# Side-chain swaps in an antibody Fv against a fructose PTS EIIB domain

The target is the PTS EIIB type-2 domain of the fructose-specific EIIB'BC component from Vibrio cholerae serotype O1.

Target sequence: MKIAIVTACPSGVANSIIAAGLLQQASKTLGWEAYIECHSTVIAGHTLSEEEINKADLVILAANGKIDMQRFVGKKVYQSPITACTSDPVGYLKQAAE

Starting Fv, with heavy (H:) and light (L:) chains each numbered sequentially: VH: QVQLQQSGPRLVRPSQTLSLTCAISGDSITSSNVIWNWIRQSPSRGLEWLGYTFYSGRWNNDYAVSVKSRITVNPDTSRNQFTLQLNSVTPEDTALYYCARLYIYLPLDYWGQGTLVTVSS VL: QSALTQPASVSGSPGQSITISCTGTSSDVIYLYGISWYQQHPDKAPKVLLYYVNYRDSGVSSRFSGSKSGNTASLTISGLQAEDQADYHCSSFGDGTQTVFGGGTKLTVL

Modelled complex:
């Protein structure tokens, strides 16, 4: 399964990084290919390319605050607060893929 | 397979500049998703992150607040290495200095061998 | 940045289980999910044991396990062995990909 992930937390940059890492490890556990866009003010972070979004079977938005949804039009999107993925990242991804 | 080899002087006089080098083998200093760090350790402060450099379309740096006015971390792509410069040292800068690799979102996985630097008259 | 507090020392006997705590001062609940643990023997660089609370690094014994409750992450070593005598450091992420360390804990095996 191919997934695109966006993490964002306007009030705490470390939270975005931690969520991205948790979801990356969970993706590896599931044998899924993950493309990650982590919103951070100090990392010159990867922005999901049009190709990565098009390849993805599912888009995960683990984010507080507003995310521009226009580039995800026509994709299956699972959206949650950033804290929803922290206690059971593998279960979170399985639920998102249902 | 990744190895970080440190070099530099072990004794530095107060007010001088501490300069250390970390040479990388088995990886490239411009590798994507990799961040190159300097960390020091002393009995009074334990492990203390000092700063990093990494390449992502451009060179990006950040430094610990405690040393930000005195520190520079510089990459050297031609030699596949990066340096620490710490200006105006005092005896409180006496520590065991490490370079270390961070693959993004993971912990520090490869460390240099350490260089004990003494700042003394 | 948030501080991470560890006990200065812990001791145990061979075969026992011991727990080392790492307590944050941040009210941010997610921060402690980023906790990593390092083992450091004398005159050696730190080595990764665990990351993201309870993911074990490759080759690390299952005797090492991690947990989190509230604002405290814990490293548990079961079946304590003489070779476990070392310093143990917790860490998490600060602003950007900065690394924040705890003060370290010296484990003595009696």
């Amino acid at each position: 399964m191919k997934i695109a992930i966006v993490t964002a937390c306007p009030s705490g940059v470390a939270n975005s990084i931690i969520a991205a890492g948790l979801l990356q490890q969970a993706s590896k556990t599931l044998g899924w290919e993950a493309y990650i866009e982590c919103h951070s003010t100090v990392i010159a972070g990867h922005t999901l390319s049009e190709e990565e979004i098009n390849k993805a079977d599912l888009v995960i938005l683990a984010a507080n605050g507003k995310i521009d949804m226009q580039r995800f039009v026509g994709k299956k999107v699972y959206q949650s607060p950033i804290t929803a993925c922290t206690s059971d990242p593998v279960g979170y991804l399985k639920q998102a893929a249902e | 397979q990744v190895q970080l080899q440190q070099s530099g002087p072990r004794l530095v006089r107060p007010s001088q500049t501490l300069s250390l080098t970390c040479a990388i083998s088995g990886d490239s200093i411009t590798s994507s998703n990799v961040i190159w760090n300097w960390i020091r350790q002393s009995p009074s402060r334990g492990l203390e992150w000092l700063g990093y450099t990494f390449y992502s379309g451009r060179w990006n740096n950040d430094y610990a607040v405690s040393v930000k006015s005195r520190i520079t971390v510089n990459p050297d792509t031609s030699r596949n290495q990066f340096t620490l410069q710490l200006n105006s040292v005092t005896p409180e800068d006496t520590a065991l200095y490490y370079c270390a690799r961070l693959y993004i979102y993971l912990p520090l996985d490869y460390w240099g061998q350490g260089t004990l630097v003494t700042v003394s008259s | 940045q948030s501080a991470l507090t560890q006990p200065a020392s812990v001791s145990g006997s061979p075969g026992q289980s011991i727990t080392i705590s790492c307590t944050g001062t941040s009210s941010d609940v997610i921060y402690l999910y980023g906790i990593s643990w390092y083992q450091q023997h004398p005159d050696k660089a730190p080595k990764v044991l665990l990351y993201y609370v309870n993911y074990r690094d490759s080759g690390v014994s299952s005797r090492f396990s991690g947990s989190k409750s509230g604002n405290t992450a814990s490293l548990t070593i079961s079946g304590l062995q003489a070779e476990d005598q070392a310093d143990y450091h917790c860490s998490s992420f600060g602003d950007g990909t900065q690394t924040v360390f705890g003060g370290g804990t010296k484990l003595t095996v009696l």

All structures and binding changes here are computed predictions, not measurements.

## The light-chain loops

The first variant combines L:Tyr52 to Ser, L:Phe93 to Tyr and L:Gly96 to Phe, and predicted affinity falls sharply. In the starting design, L:Tyr52 lies across target helix residues Ile18, Gly21, Leu22 and Gln25, L:Phe93 meets target Ile17, and L:Gly96 grazes the surface. The variant cannot be placed reliably on the target. Losing the broad L:Tyr52 ring is a plausible cause, but the swaps cannot be separated.

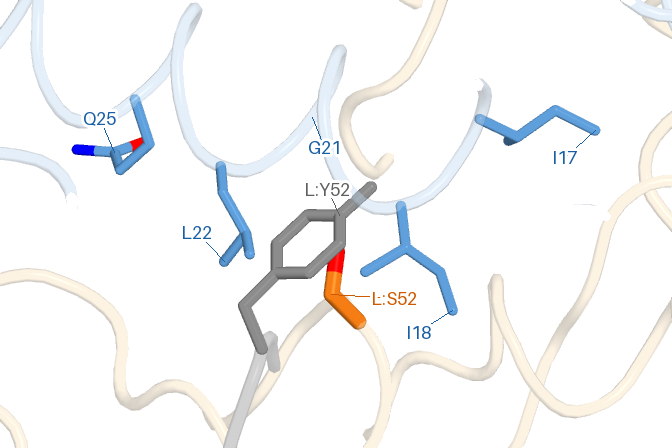
L:Tyr52 to Ser, with the old side chain gray, the new one orange, and target Ile17, Ile18, Gly21, Leu22 and Gln25 blue. These views use one predicted model apiece and draw its polar contacts as dashes; the text follows the consensus of the predictions, so the two can differ.

Pairing L:Tyr31 to Ser with L:Thr97 to Leu also sends computed binding far down. Beforehand, L:Tyr31 brushes target Asn15 and Ile18, while L:Thr97 rests against target Ile17 and Ile43. The new complex is too uncertain to show what replaces these contacts.

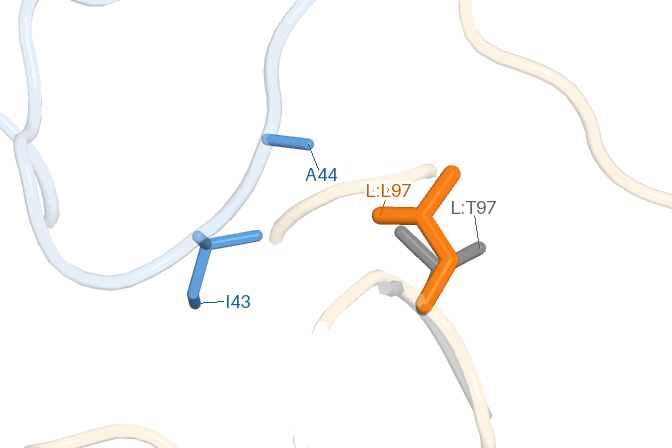
L:Thr97 to Leu near target Ile43 and Ala44, with the old binder overlaid on the new pose.

L:Gly34 to Ala leaves predicted affinity about the same. The added methyl group packs against target Ile18, which glycine hardly reaches. However, L:Tyr52 loses its contact with that residue, so gains and losses may cancel.

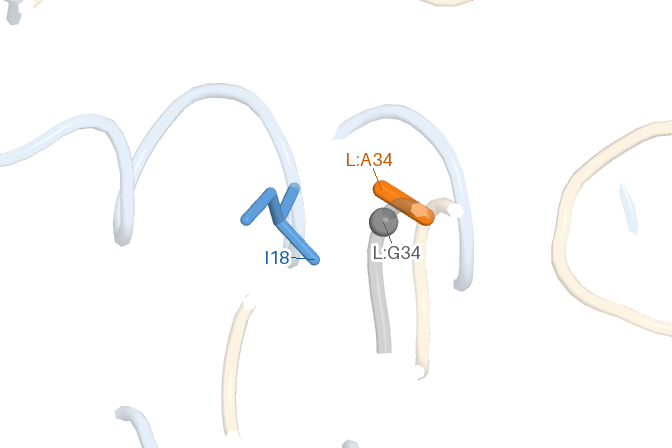
L:Gly34 to Ala beside target Ile18.

With L:Tyr55 to Phe and L:Thr97 to Leu together, computed binding is again essentially unchanged. The tyrosine meets only target Gln25, whereas phenylalanine, lacking the hydroxyl, also reaches the target's nonpolar Ala26, Pro89 and Val90. Leucine adds target Val42 to threonine's contacts. H:Tyr105 gives up target Ile17 and Cys38, perhaps offsetting the extra packing.

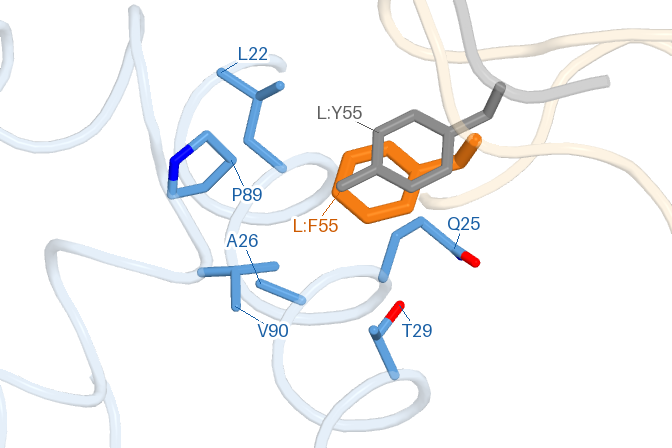
L:Tyr55 to Phe among target Gln25, Ala26, Pro89 and Val90.

A variant carrying L:Gly34 to Leu and L:Ser92 to Phe is predicted to bind more weakly. Both original residues skim target Ile18. Leucine instead meets target Ala14 and Ile17, and phenylalanine finds no stable partner. The binder shifts and L:Ile30 leaves target Asn15 and Thr86, suggesting that the pair is too bulky for this space.

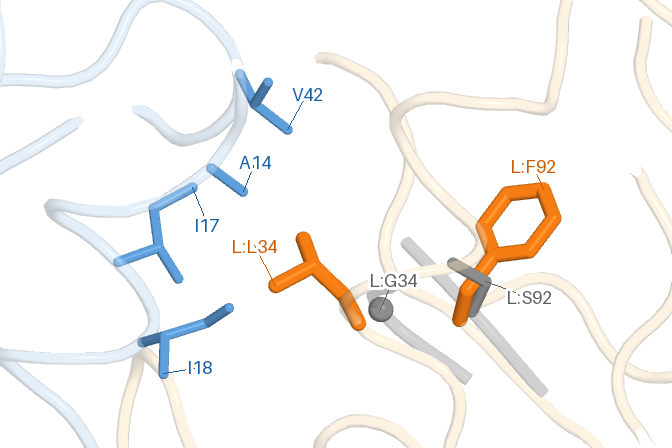
L:Gly34 to Leu and L:Ser92 to Phe near target Ala14, Ile17, Ile18 and Val42, with the old binder overlaid on the new pose.

L:Thr97 to Leu alone lowers predicted affinity. Leucine keeps target Ile43 and adds Val13, Ala14 and Val42, but both it and L:Phe93 lose target Ile17, which may outweigh those gains. The drop is smaller than when L:Tyr31 to Ser accompanies it, hinting that this tyrosine matters.

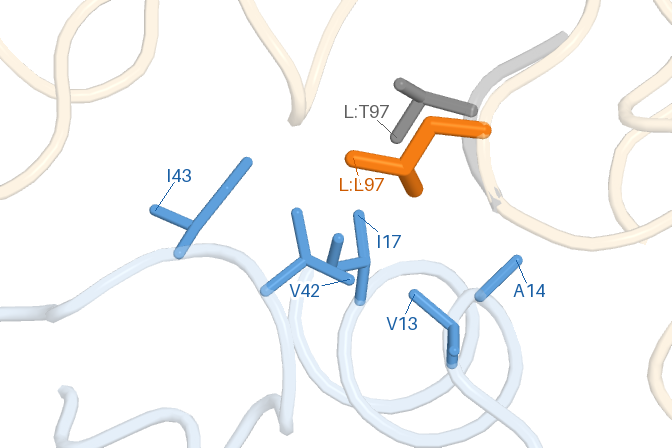
L:Thr97 to Leu near target Val13, Ala14, Ile17, Val42 and Ile43, with the old binder overlaid on the new pose.

For L:Tyr55 to Phe alone, computed binding also goes down. The ring keeps target Gln25 and adds Ala26 and Pro89, while L:Phe93 loses target Ile17. These contacts do not clearly explain the decline. The starting design remains the current lead.

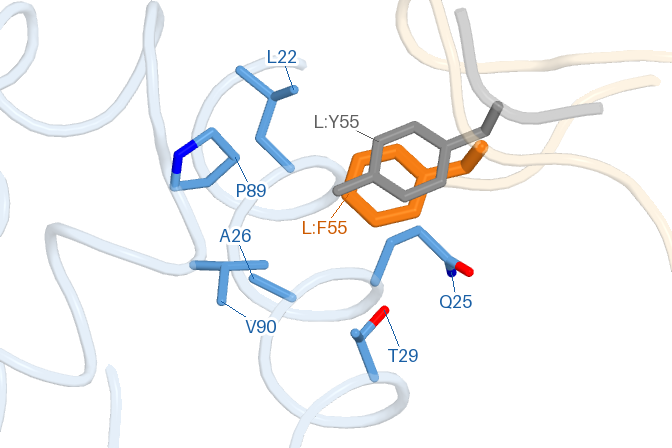
L:Tyr55 to Phe facing target Gln25, Ala26 and Pro89.

## CDR-H3 and the light chain's nonpolar contacts

H:Ile104 to Ser makes little difference to predicted affinity. Isoleucine packs against target Ile43, whereas the small, polar serine only brushes target Gln24. H:Asn33 picks up the contact with target Ile43, which may compensate.

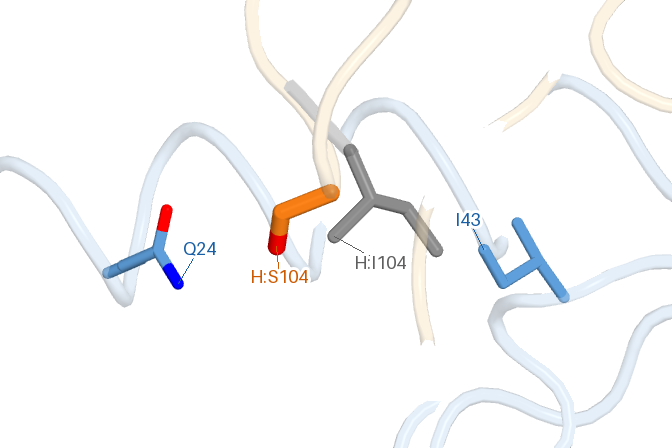
H:Ile104 to Ser with target Gln24 and Ile43.

Combining L:Gly34 to Ala, L:Tyr55 to Phe and L:Thr97 to Leu raises predicted affinity slightly, and this variant becomes the current lead. L:Ala34 firms up the contact with target Ile18, L:Phe55 extends from target Gln25 to Ala26 and Pro89, and L:Leu97 keeps target Ile17 while trading Ile43 for Val42. L:Tyr31 also settles against target Ala14 and Ile18. None of these swaps helps alone, so the benefit appears to depend on how they fit together.

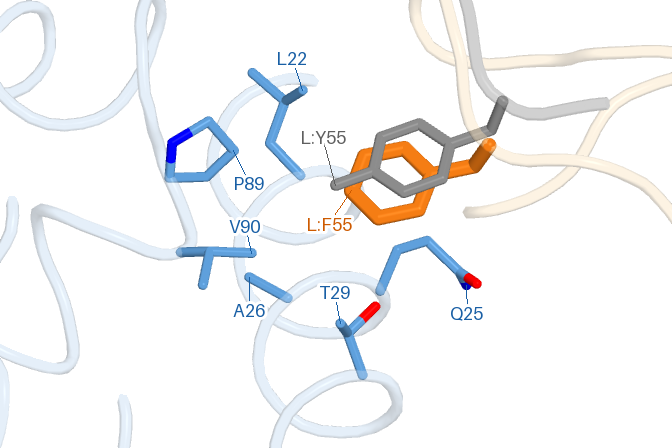
L:Tyr55 to Phe near target Leu22, Gln25, Ala26 and Pro89.

On this new background, L:Phe55 to Thr is predicted to weaken binding. Threonine retains target Gln25 but loses Ala26 and Pro89, and L:Tyr51 loses its hydrogen bond to target Gln25. The short side chain seems unable to span the patch that the ring covers.

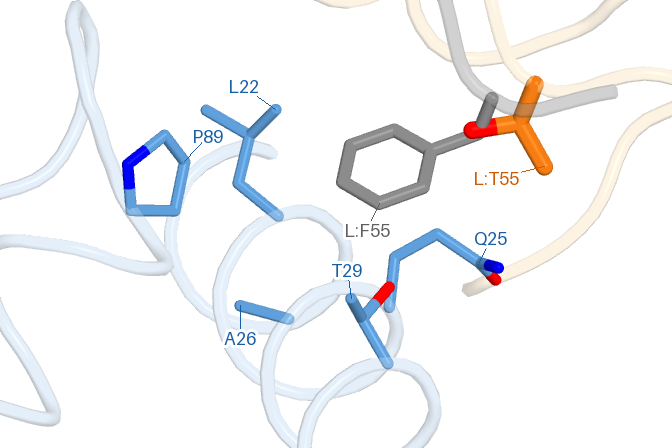
L:Phe55 to Thr beside target Gln25, Ala26 and Pro89.

## CDR-L2 and the target loop around Ile43

With H:Ile35 to Leu and L:Asn54 to Arg, computed binding probably goes down. H:Ile35 rests on target Ile43, but the differently branched leucine makes no lasting contact, and H:Ile104 loses that residue too. Neither side chain at L:54 engages the target steadily. Poorer heavy-chain packing is a possible explanation.

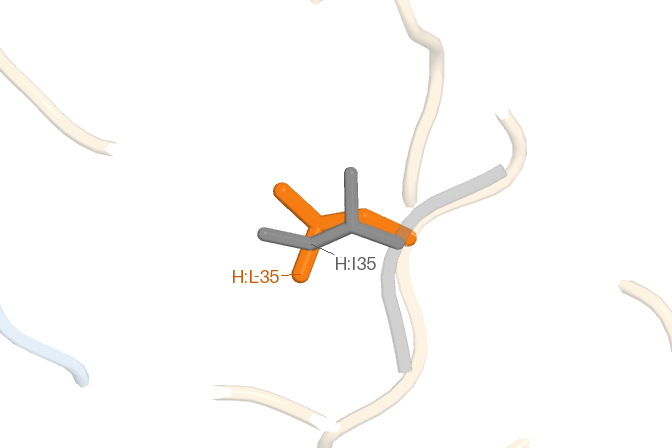
H:Ile35 to Leu, with the old binder overlaid on the new pose and no target residue near enough to draw.

Predicted affinity falls steeply for H:Ser56 to Phe, L:Tyr52 to Ile and L:Phe55 to Ser together. In the current lead, H:Ser56 touches target Ile43 and hydrogen-bonds to the backbone of target Ala44, while the light-chain rings cover the target helix from Ile18 to Ala26. No dependable arrangement emerges for the variant. It removes both rings and the serine hydroxyl, and any of these losses could contribute.

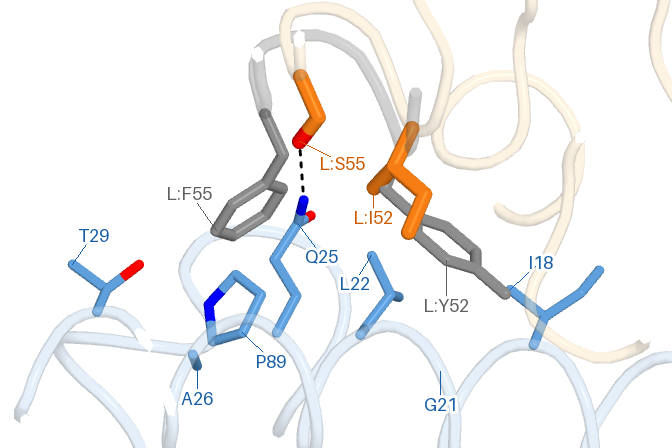
L:Tyr52 to Ile and L:Phe55 to Ser along target Ile18, Gly21, Leu22, Gln25, Ala26 and Pro89.

The variant with H:Ser56 to Lys and L:Leu97 to Met is predicted to bind more weakly. Lysine replaces the hydrogen bond to target Ala44 with bonds to the backbone of target Ser40 and Ile43. Methionine keeps target Ile17 and Val42 and adds Ala14. Although L:Phe55 loses target Ala26, the contacts offer no clear explanation, and the current lead stands.

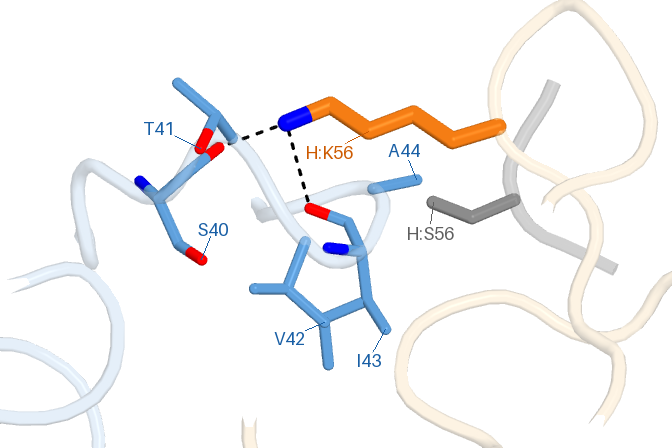
H:Ser56 to Lys beside the target loop from Ser40 to Ala44.

## The interface near target Lys28 and Ser87

H:Leu106 to Glu with L:Val29 to Glu makes computed binding go up, and both swaps join the current lead. Leucine only grazes target Gln25, whereas the negatively charged H:Glu106 forms a salt bridge with target Lys28. The backbone of neighboring H:Tyr105 also gains a hydrogen bond to target Gln25. Position L:29 has no stable target contact before or after. The salt bridge is thus a plausible contributor, though neither swap is tested alone.

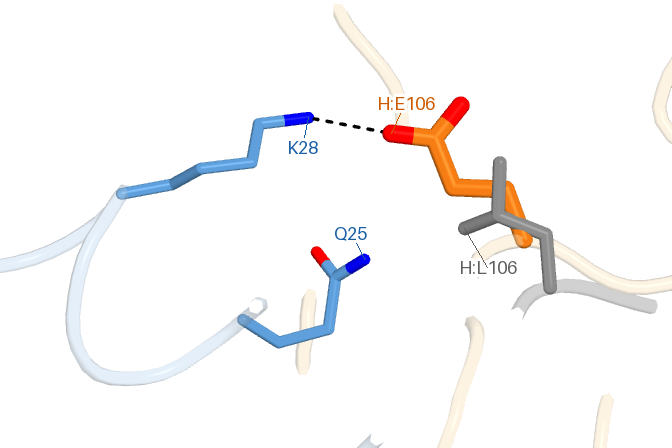
H:Leu106 to Glu with target Gln25 and Lys28.

Adding L:Asn54 to Arg gives a variant predicted to bind more tightly, and the swap is kept. Asparagine has no lasting target contact, while the longer arginine just reaches target Ser87, and L:Ile30 gains packing against target Thr86. These small changes explain the result only partly. The probable loss when this swap accompanies H:Ile35 to Leu may therefore stem from the leucine, although the backgrounds differ.

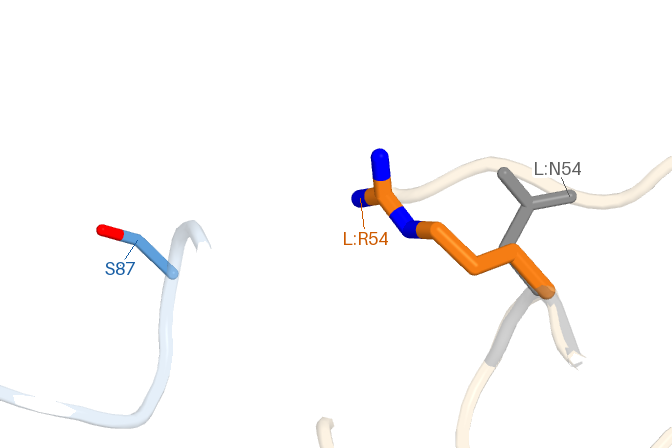
L:Asn54 to Arg near target Ser87.

## The whole interface

The best design carries H:Leu106 to Glu, L:Val29 to Glu, L:Gly34 to Ala, L:Asn54 to Arg, L:Tyr55 to Phe and L:Thr97 to Leu. It is predicted to bind far more tightly than the start, with a confidently modelled interface.

Its sequence: VH: QVQLQQSGPRLVRPSQTLSLTCAISGDSITSSNVIWNWIRQSPSRGLEWLGYTFYSGRWNNDYAVSVKSRITVNPDTSRNQFTLQLNSVTPEDTALYYCARLYIYEPLDYWGQGTLVTVSS VL: QSALTQPASVSGSPGQSITISCTGTSSDEIYLYAISWYQQHPDKAPKVLLYYVRFRDSGVSSRFSGSKSGNTASLTISGLQAEDQADYHCSSFGDGLQTVFGGGTKLTVL

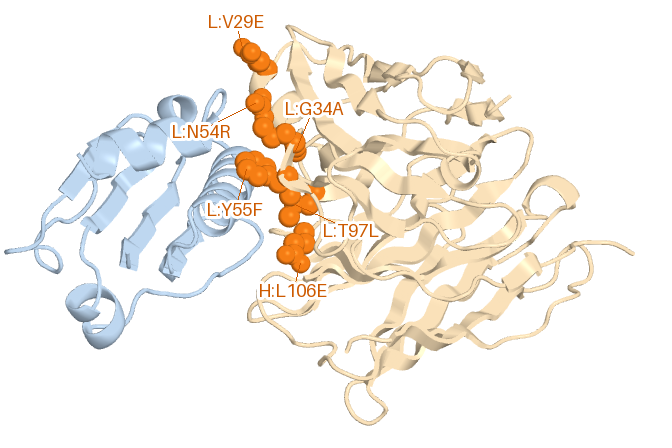
The final complex, with the target pale blue, the binder pale orange and the changed side chains as orange spheres.

The predictions favor aromatic cover along the target helix from Ala14 to Ala26, supplied by L:Tyr31, L:Tyr52, L:Phe55, L:Phe93 and H:Tyr105. At the target loop, they favor nonpolar H:Ile35, H:Phe54 and L:Leu97 around target Val42 and Ile43, with H:Ser56 bonding to the backbone of target Ala44. Small L:Ala34, aromatic L:Phe55 and aliphatic L:Leu97 help modestly as a set. The predictions also favor arginine at L:54 and an acidic H:106 facing target Lys28, the latter tested only alongside L:Glu29.

They disfavor variants that strip the rings from L:31, L:52 or L:55, crowd L:34 and L:92 together, or put a large residue at H:56, though most of that evidence comes from combined swaps.